The target is a UrcA family protein from Nitrosomonadales.

Target sequence: MKKLALIALTFSSISAMAVEITDLEKVIRYGQVVQAAKTNHNNSQACVAQTGMIEALRNTDMVDALEIAKKEQATLCKVFNNKS

Starting binder sequence: SEAEKAAIEARLAKEAEKLIKETEAVIKEVKAAGGKNIEKDKKMIQKYIKETQKLLDKMAGVQQEKVMREKIKLLKLLIILILQQQKMN

Predicted complex (target, then binder):
Amino acid sequence: MKKLALIALTFSSISAMAVEITDLEKVIRYGQVVQAAKTNHNNSQACVAQTGMIEALRNTDMVDALEIAKKEQATLCKVFNNKS
Amino acid sequence: SEAEKAAIEARLAKEAEKLIKETEAVIKEVKAAGGKNIEKDKKMIQKYIKETQKLLDKMAGVQQEKVMREKIKLLKLLIILILQQQKMN
């Protein structure tokens, strides 16, 4: 019997990484929606989707990306946010 | 049966080592490009995200963890490229 018992020992690490992957994929899906909205000249949808991407980024460790996304949000949401 | 399982596990471990090395090379190449060819870089990263997932669907154990770490690196790099592209548009 080879040391097959070692296979089971990493399941908690794998679960944590699966959650991280899920969170990162969510950020990407929102980013794709923003791109599609901008291509269709739908600034309202782009603003809403960018806000969703920001909320998804908050669940990740990508702090620099979050700040970049917030700066883009200010630009995308200018029409909605009449000087808030 | 045990010999067959050991052979399968050895093959998957070898595939994982190869994929990890290729993925690291792609990550270095994309970072070195500095955003010059964002669409090309995005396509290459997406290809390796798919390849890592295909291997992950077959794996368990320590090599699965290493391949998952590579997939996480690829996803983070893709997010950075998406944000860079937003600034150019």
């Amino acid at each position: 019997m080879k040391k097959l018992a070692l296979i089971a020992l990493t399941f908690s690490s794998i679960s944590a990484m699966a959650v991280e992957i899920t969170d990162l994929e969510k950020v990407i899906r929102y980013g794709q929606v923003v791109q599609a909205a901008k291509t269709n000249h739908n600034n309202s949808q782009a603003c809403v989707a960018q806000t969703g991407m920001i909320e998804a980024l908050r669940n990740t460790d990508m702090v620099d990306a979050l700040e970049i996304a917030k700066k883009e949000q200010a630009t995308l949401c200018k029409v909605f946010n009449n000087k808030s | 049966s045990e010999a067959e399982k050991a052979a399968i596990e050895a093959r998957l471990a070898k595939e994982a080592e190869k994929l990890i090395k290729e993925t690291e090379a792609v990550i270095k190449e994309v970072k070195a490009a500095g955003g010059k060819n964002i669409e090309k870089d995005k396509k290459m990263i997406q290809k390796y995200i798919k390849e890592t997932q295909k291997l992950l669907d077959k794996m368990a154990g320590v090599q699965q963890e290493k391949v998952m770490r590579e997939k996480i690196k690829l996803l983070k790099l893709l997010i950075i490229l998406i944000l860079q592209q937003q600034k150019m548009n």

Every structure and every effect on binding described here is computed, and none is measured.

Does Met68Ile make this a better binder?

Prediction: No, a far worse one. In the baseline, Met68 on the binder's third helix lies against the target's Ile14, Met17, Ala18 and Ile21. With isoleucine there, no reliable complex emerges. Methionine is long and flexible, so this greasy patch may need a reach and shape that a shorter, branched side chain cannot supply.

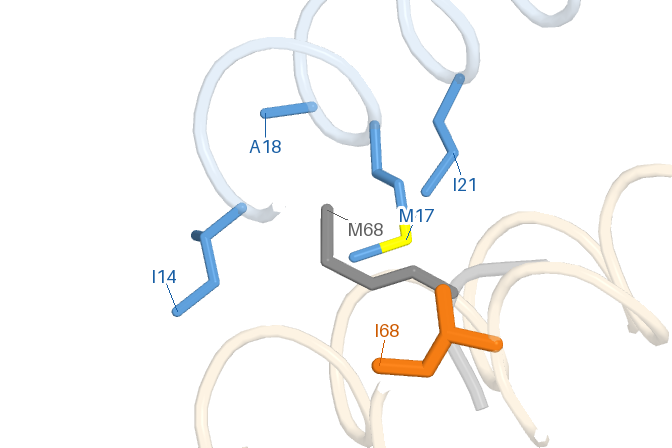
Met68Ile is shown with the old side chain in gray, the new one in orange, and the target's Ile14, Met17, Ala18 and Ile21 in blue. In every panel, a dashed line is a polar contact in that particular model; the text goes by what most predictions agree on, which may be fewer bonds.

What verdict would you give Glu2Ala/Leu83Phe for binding the target?

Prediction: Neutral; binding is about flat. Binder position 2, in the first helix, has no lasting contact either way. Phe83, late in the third helix, keeps leucine's hydrophobic partners, the target's Met53, Ala65, Ile68 and Ala69. Elsewhere, the binder's Leu75 loses target Ile28, and its Gln86 loses target Gln50 and Glu72, at no evident net cost. Neither swap is kept.

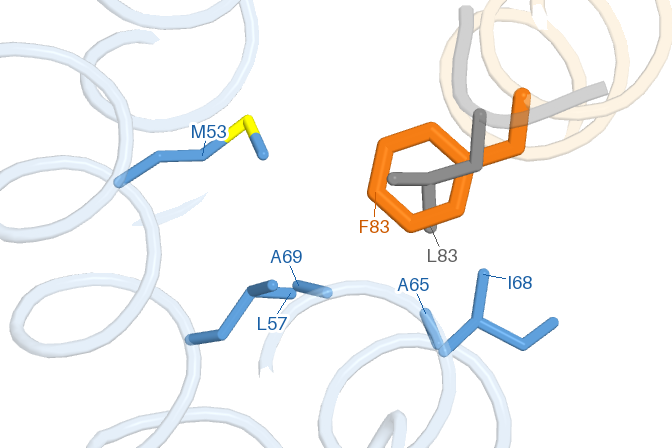
Leu83Phe is shown with the target's Met53, Leu57, Ala65, Ile68 and Ala69.

Before I put Thr23Ser/Leu78Tyr on the order sheet, does it hurt binding?

Prediction: No, it helps. Binder position 23, in the first helix, stays clear of the interface, while Tyr78 on the third helix rests against target Ile28, as leucine does. A broad ring might cover that hydrophobic side chain better, but no new partner appears, and the gain cannot be assigned to either swap alone. This candidate becomes the baseline.

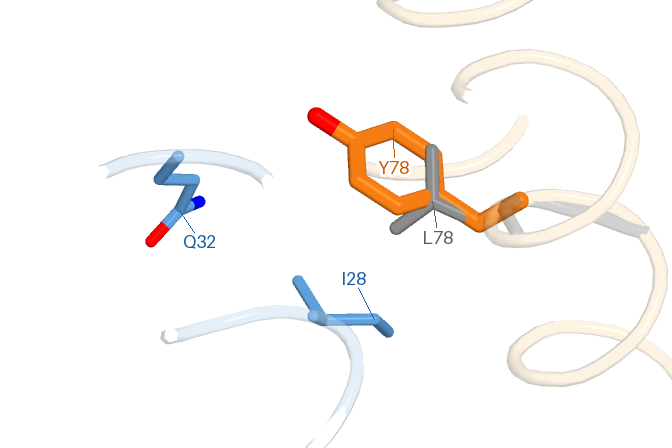
Leu78Tyr is shown with the target's Ile28 and Gln32.

Is the Ile79Tyr/Gln85His candidate a stronger binder than the baseline, or a weaker one?

Prediction: A much weaker one. The binder's Ile79 nestles among the target's Leu24, Val27, Ile28 and Met62, whereas its Gln85 only grazes target Gln35. After the swaps, the binder has no dependable placement. A bulky tyrosine with a polar tip could well crowd that hydrophobic cluster, though the histidine may contribute too.

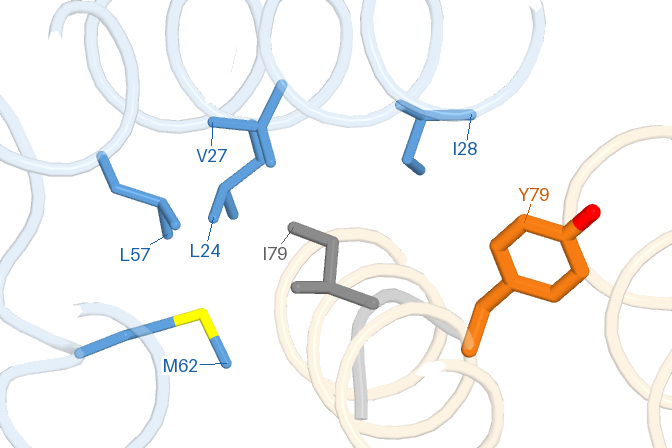
Ile79Tyr is laid onto the baseline's pose, with the target's Leu24, Val27, Ile28, Leu57 and Met62.

In what direction, if any, would Lys76Arg move binding?

Prediction: No direction; it essentially stays put. Midway along the binder's third helix, Lys76 forms salt bridges with the target's Glu20 and Asp61 and leans on its Leu24 and Met62. Arginine does all the same things, suggesting that either long, positively charged side chain serves. The baseline keeps lysine.

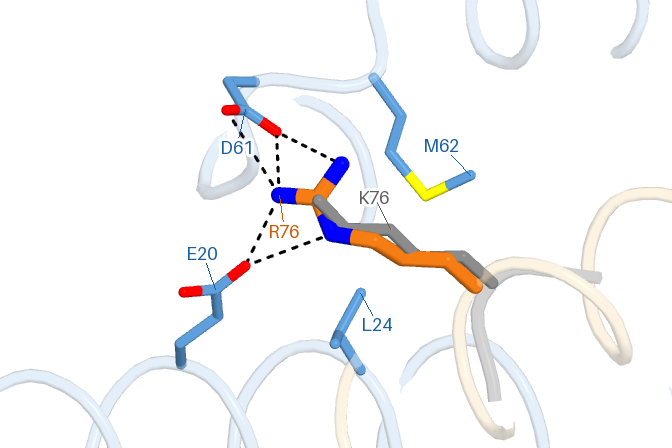
Lys76Arg is shown with the target's Glu20, Leu24, Asp61 and Met62.

Does Leu83Lys make this a better binder?

Prediction: No, a far worse one. In the current baseline, the binder's Leu83 sits against the target's Ala65, Ile68 and Ala69, and the lysine version yields no trustworthy complex. These nonpolar partners cannot compensate a charge that is shielded from water, which may be why lysine fares so much worse than phenylalanine here.

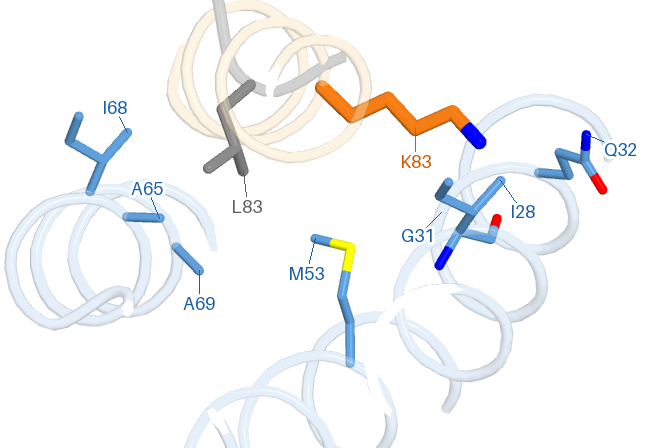
Leu83Lys is laid onto the baseline's pose, with the target's Ile28, Gly31, Gln32, Met53, Ala65, Ile68 and Ala69.

What verdict would you give Glu39Gln?

Prediction: Neutral; binding is about flat. Position 39 is in the binder's second helix, and neither side chain there engages the target consistently. Removing the negative charge therefore seems to matter little, and the swap is dropped.

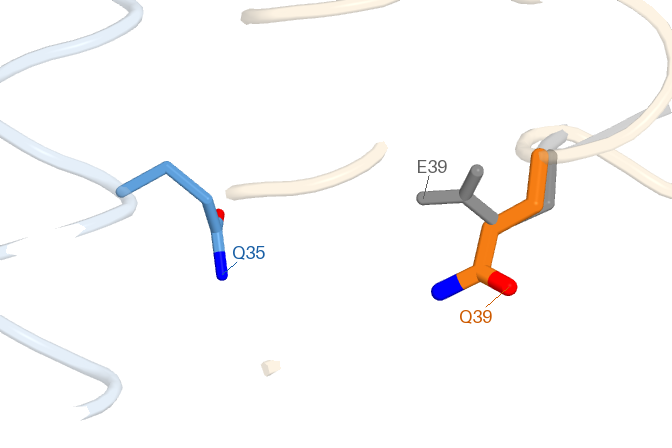
Glu39Gln is shown with the target's Gln35.

Before I order Met68Phe/Leu83Met, does it hurt binding?

Prediction: Yes, binding suffers badly. The swaps alter hydrophobic contacts near opposite ends of the binding helix: Met68 with the target's Ile14, Met17, Ala18 and Ile21, and Leu83 with its Ala65, Ile68 and Ala69. No convincing arrangement is found for the candidate. A rigid ring may fit position 68 as poorly as isoleucine seems to, but this pair cannot separate the two effects.

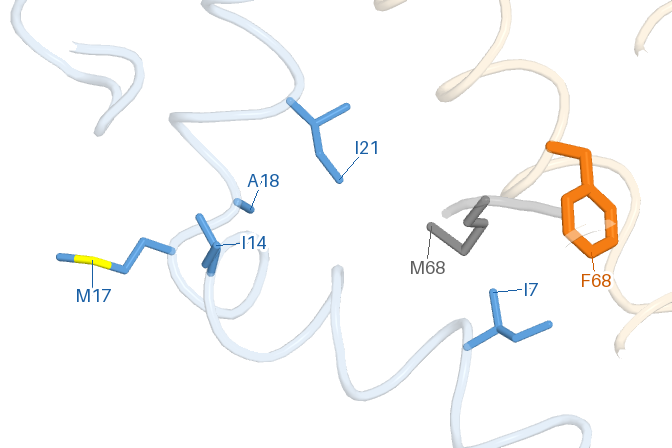
Met68Phe is shown with the target's Ile7, Ile14, Met17, Ala18 and Ile21.

Which better describes Lys42Pro/Leu83Met: a stronger binder than the baseline, or a weaker one?

Prediction: Neither; it binds about equally. Position 42, in the binder's second helix, holds no regular contact before or after, and Met83 retains the target's Ala65, Ile68 and Ala69. The binder's Gln86 trades its hydrogen bond to target Gln50 for one to the backbone of target Gly31, and its Ile82 loses target Ile28. Nothing is carried forward, but the apparent tolerance of Met83 points to Met68Phe as the likelier cause of the previous loss.

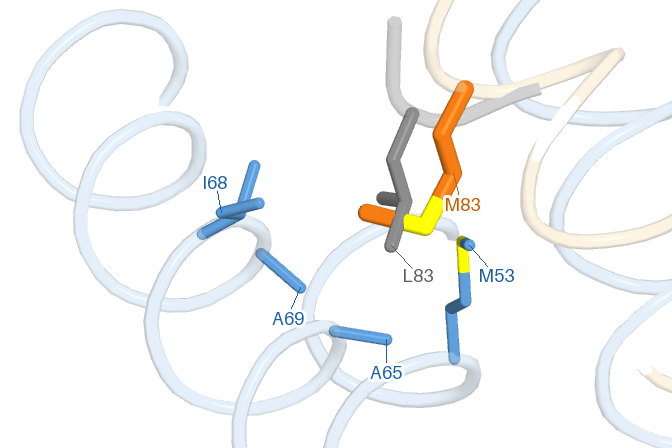
Leu83Met is shown with the target's Met53, Ala65, Ile68 and Ala69.

In what direction, if any, would Gly61Tyr/Leu75Trp move binding?

Prediction: Downward. In a binder loop, Tyr61 makes real contact with target Ile14, which glycine only brushes. On the third helix, Trp75 keeps leucine's partners, the target's Ile21, Leu24, Glu25 and Ile28, but the salt bridge from binder Lys71 to target Glu25 disappears. The large indole may disturb that neighbouring pair, although replacing a flexible loop glycine could also carry a cost.

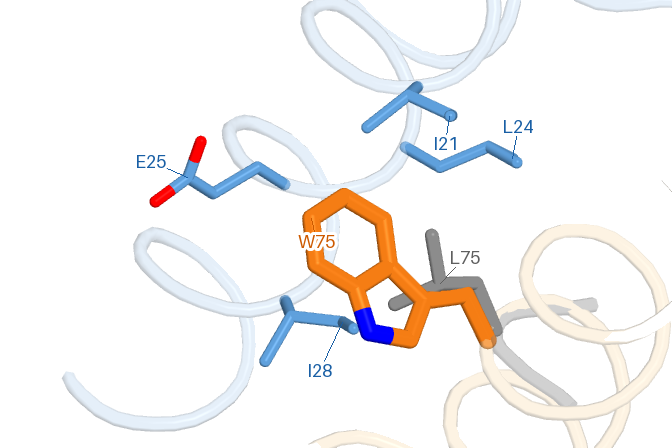
Leu75Trp is shown with the target's Ile21, Leu24, Glu25 and Ile28.

Does Leu75Phe/Leu83Phe make this a better binder?

Prediction: No, a worse one. The binder's Phe75 meets the same target residues as leucine, while its Phe83 gains target Met53 and gives up Ala69. Binder Lys71 again loses its salt bridge to target Glu25, and binder Gln86 loses its hydrogen bond to target Gln50. Phe83 appears harmless in an earlier pairing, and both aromatic swaps at position 75 coincide with the broken bridge, so bulk there is the more plausible cause.

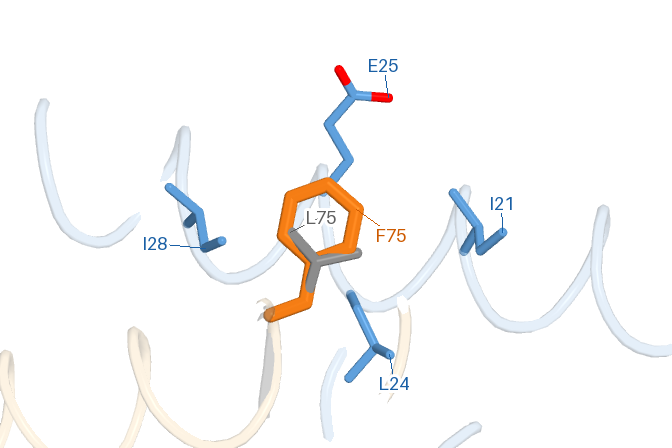
Leu75Phe is shown with the target's Ile21, Leu24, Glu25 and Ile28.

What verdict would you give Lys71His?

Prediction: Unfavourable; binding goes down sharply. The binder's Lys71 lays its hydrocarbon stem against target Ile21 and pairs its charged tip with target Glu25. With histidine, the complex cannot be modelled with any assurance. Shorter and mostly uncharged at neutral pH, histidine probably does neither job well.

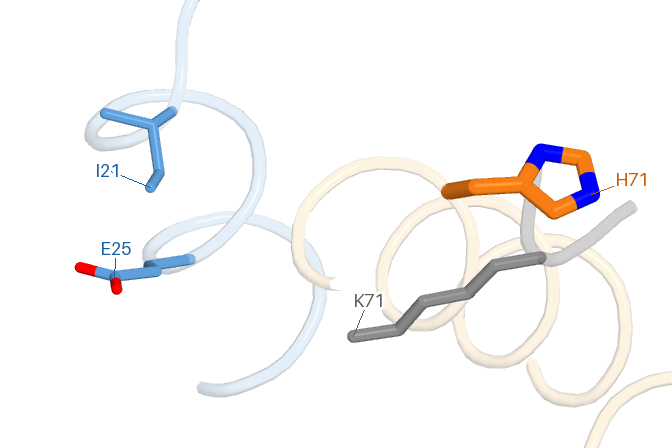
Lys71His is shown with the target's Ile21 and Glu25.

Before I put Glu70Ile on the order sheet, does it hurt binding?

Prediction: No, it helps. Position 70 lies on the binder's third helix, yet neither glutamate nor isoleucine keeps in touch with the target, so the contacts do not explain the gain. An indirect effect on how the helix sits, or on the binder's charge, is possible. The swap joins Thr23Ser/Leu78Tyr in the new baseline.

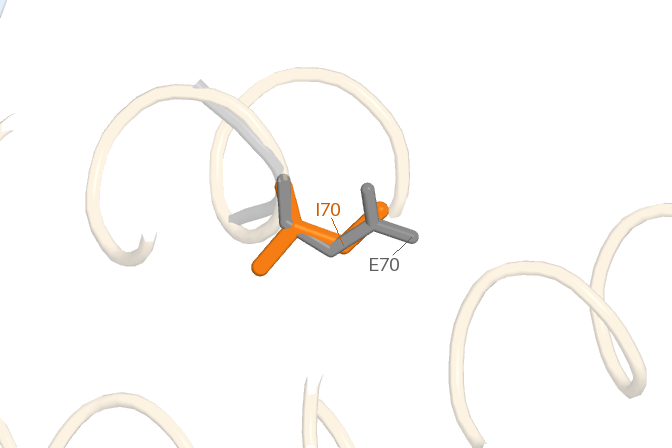
Glu70Ile is shown, with no target residue close enough to be drawn.

Is the Leu83Val candidate a stronger binder than the baseline, or a weaker one?

Prediction: Neither; the two are roughly equivalent. The binder's smaller Val83 still reaches the target's Ala65 and Ile68, though no longer Ala69. Taken with phenylalanine, methionine and lysine, this suggests that being nonpolar matters more here than exact size. Leucine stays.

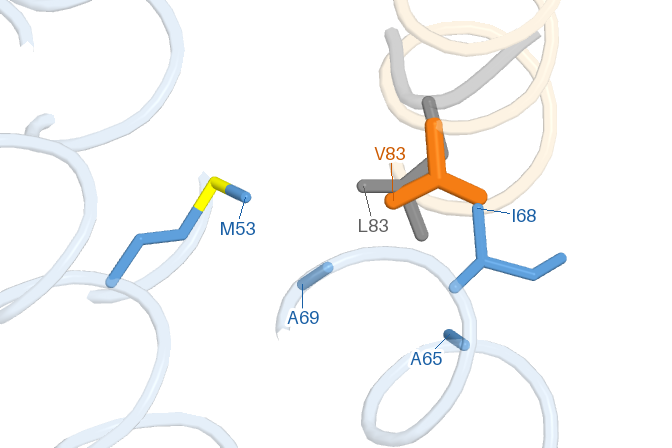
Leu83Val is shown with the target's Met53, Ala65, Ile68 and Ala69.

In what direction, if any, would Glu65Asp move binding?

Prediction: Downward. Early in the binder's third helix, Glu65 rests against target Met17, whereas aspartate only skims it. The charge is unchanged, so the loss may come from the shorter side chain, or from aspartate's weaker tendency to form a helix. The baseline keeps glutamate.

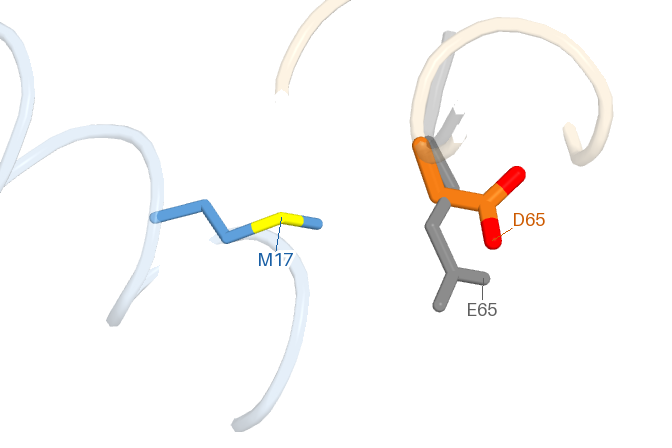
Glu65Asp is shown with the target's Met17.

Does Arg69Tyr/Ile82Pro make this a better binder?

Prediction: No, a worse one. The binder's Tyr69 hardly reaches target Met17, which arginine lies against, and Pro82 gives up isoleucine's hold on target Ile28. Other contacts shift: binder Glu65 gains target Ile14, binder Ile80 moves from target Met62 to Ala65, and binder Leu75 and Leu83 lose target Ile28 and Ala69, respectively. Proline lacks the backbone hydrogen a helix needs and could cause such a rearrangement, but neither swap is tested alone.

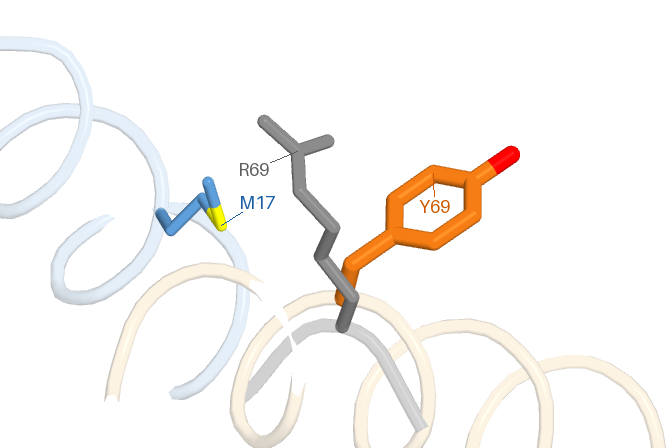
Arg69Tyr is shown with the target's Met17.

The best design overall carries Thr23Ser/Glu70Ile/Leu78Tyr and is predicted to bind far better than the starting binder, with a confidently modelled interface.

Final binder sequence: SEAEKAAIEARLAKEAEKLIKESEAVIKEVKAAGGKNIEKDKKMIQKYIKETQKLLDKMAGVQQEKVMRIKIKLLKLYIILILQQQKMN

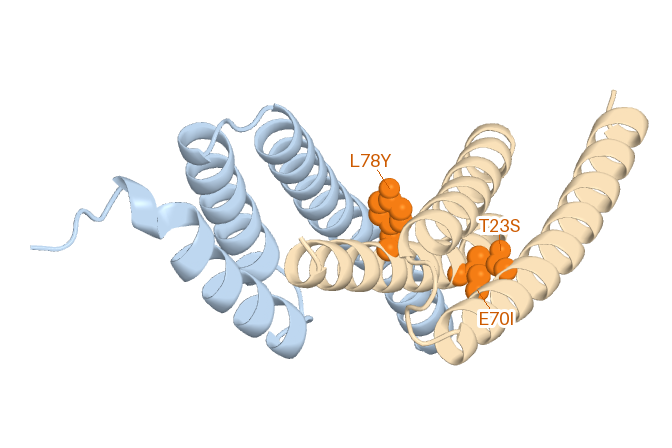
The final complex is shown with the target in pale blue, the binder in pale orange, and the side chains that differ from the start as orange spheres.

For this target, the predictions favour one unbroken helix with a hydrophobic face. Binder Met68, Ile72, Leu75 and Ile79 follow the target's nonpolar strip from Ile14 to Ile28, with Ile79 and Ile80 also reaching target Met62. The fit appears to call for flexible methionine at 68 and medium-sized aliphatic side chains at 75 and 79. Binder Tyr78 and Ile82 add cover over target Ile28. Position 83, facing the target's Ala65, Ile68 and Ala69, seems to need a nonpolar side chain but accepts several sizes.

Around that face, the predictions favour long positive side chains beside the target's acids: lysine at binder position 71 for Glu25, and lysine or arginine at 76 for Glu20 and Asp61. Binder Glu65 and Arg69 are worth keeping against target Met17, while the hydrogen bond from binder Gln86 to target Gln50 looks dispensable. Ile70 and the Ser23/Tyr78 pair improve predicted binding for reasons the contacts leave open.

The swaps to avoid on predicted binding are isoleucine at binder position 68, histidine at 71, lysine at 83 and aspartate at 65. On less direct evidence, from paired swaps, the predictions also argue against aromatic rings at 68, 75 and 79, and against proline within the binding helix.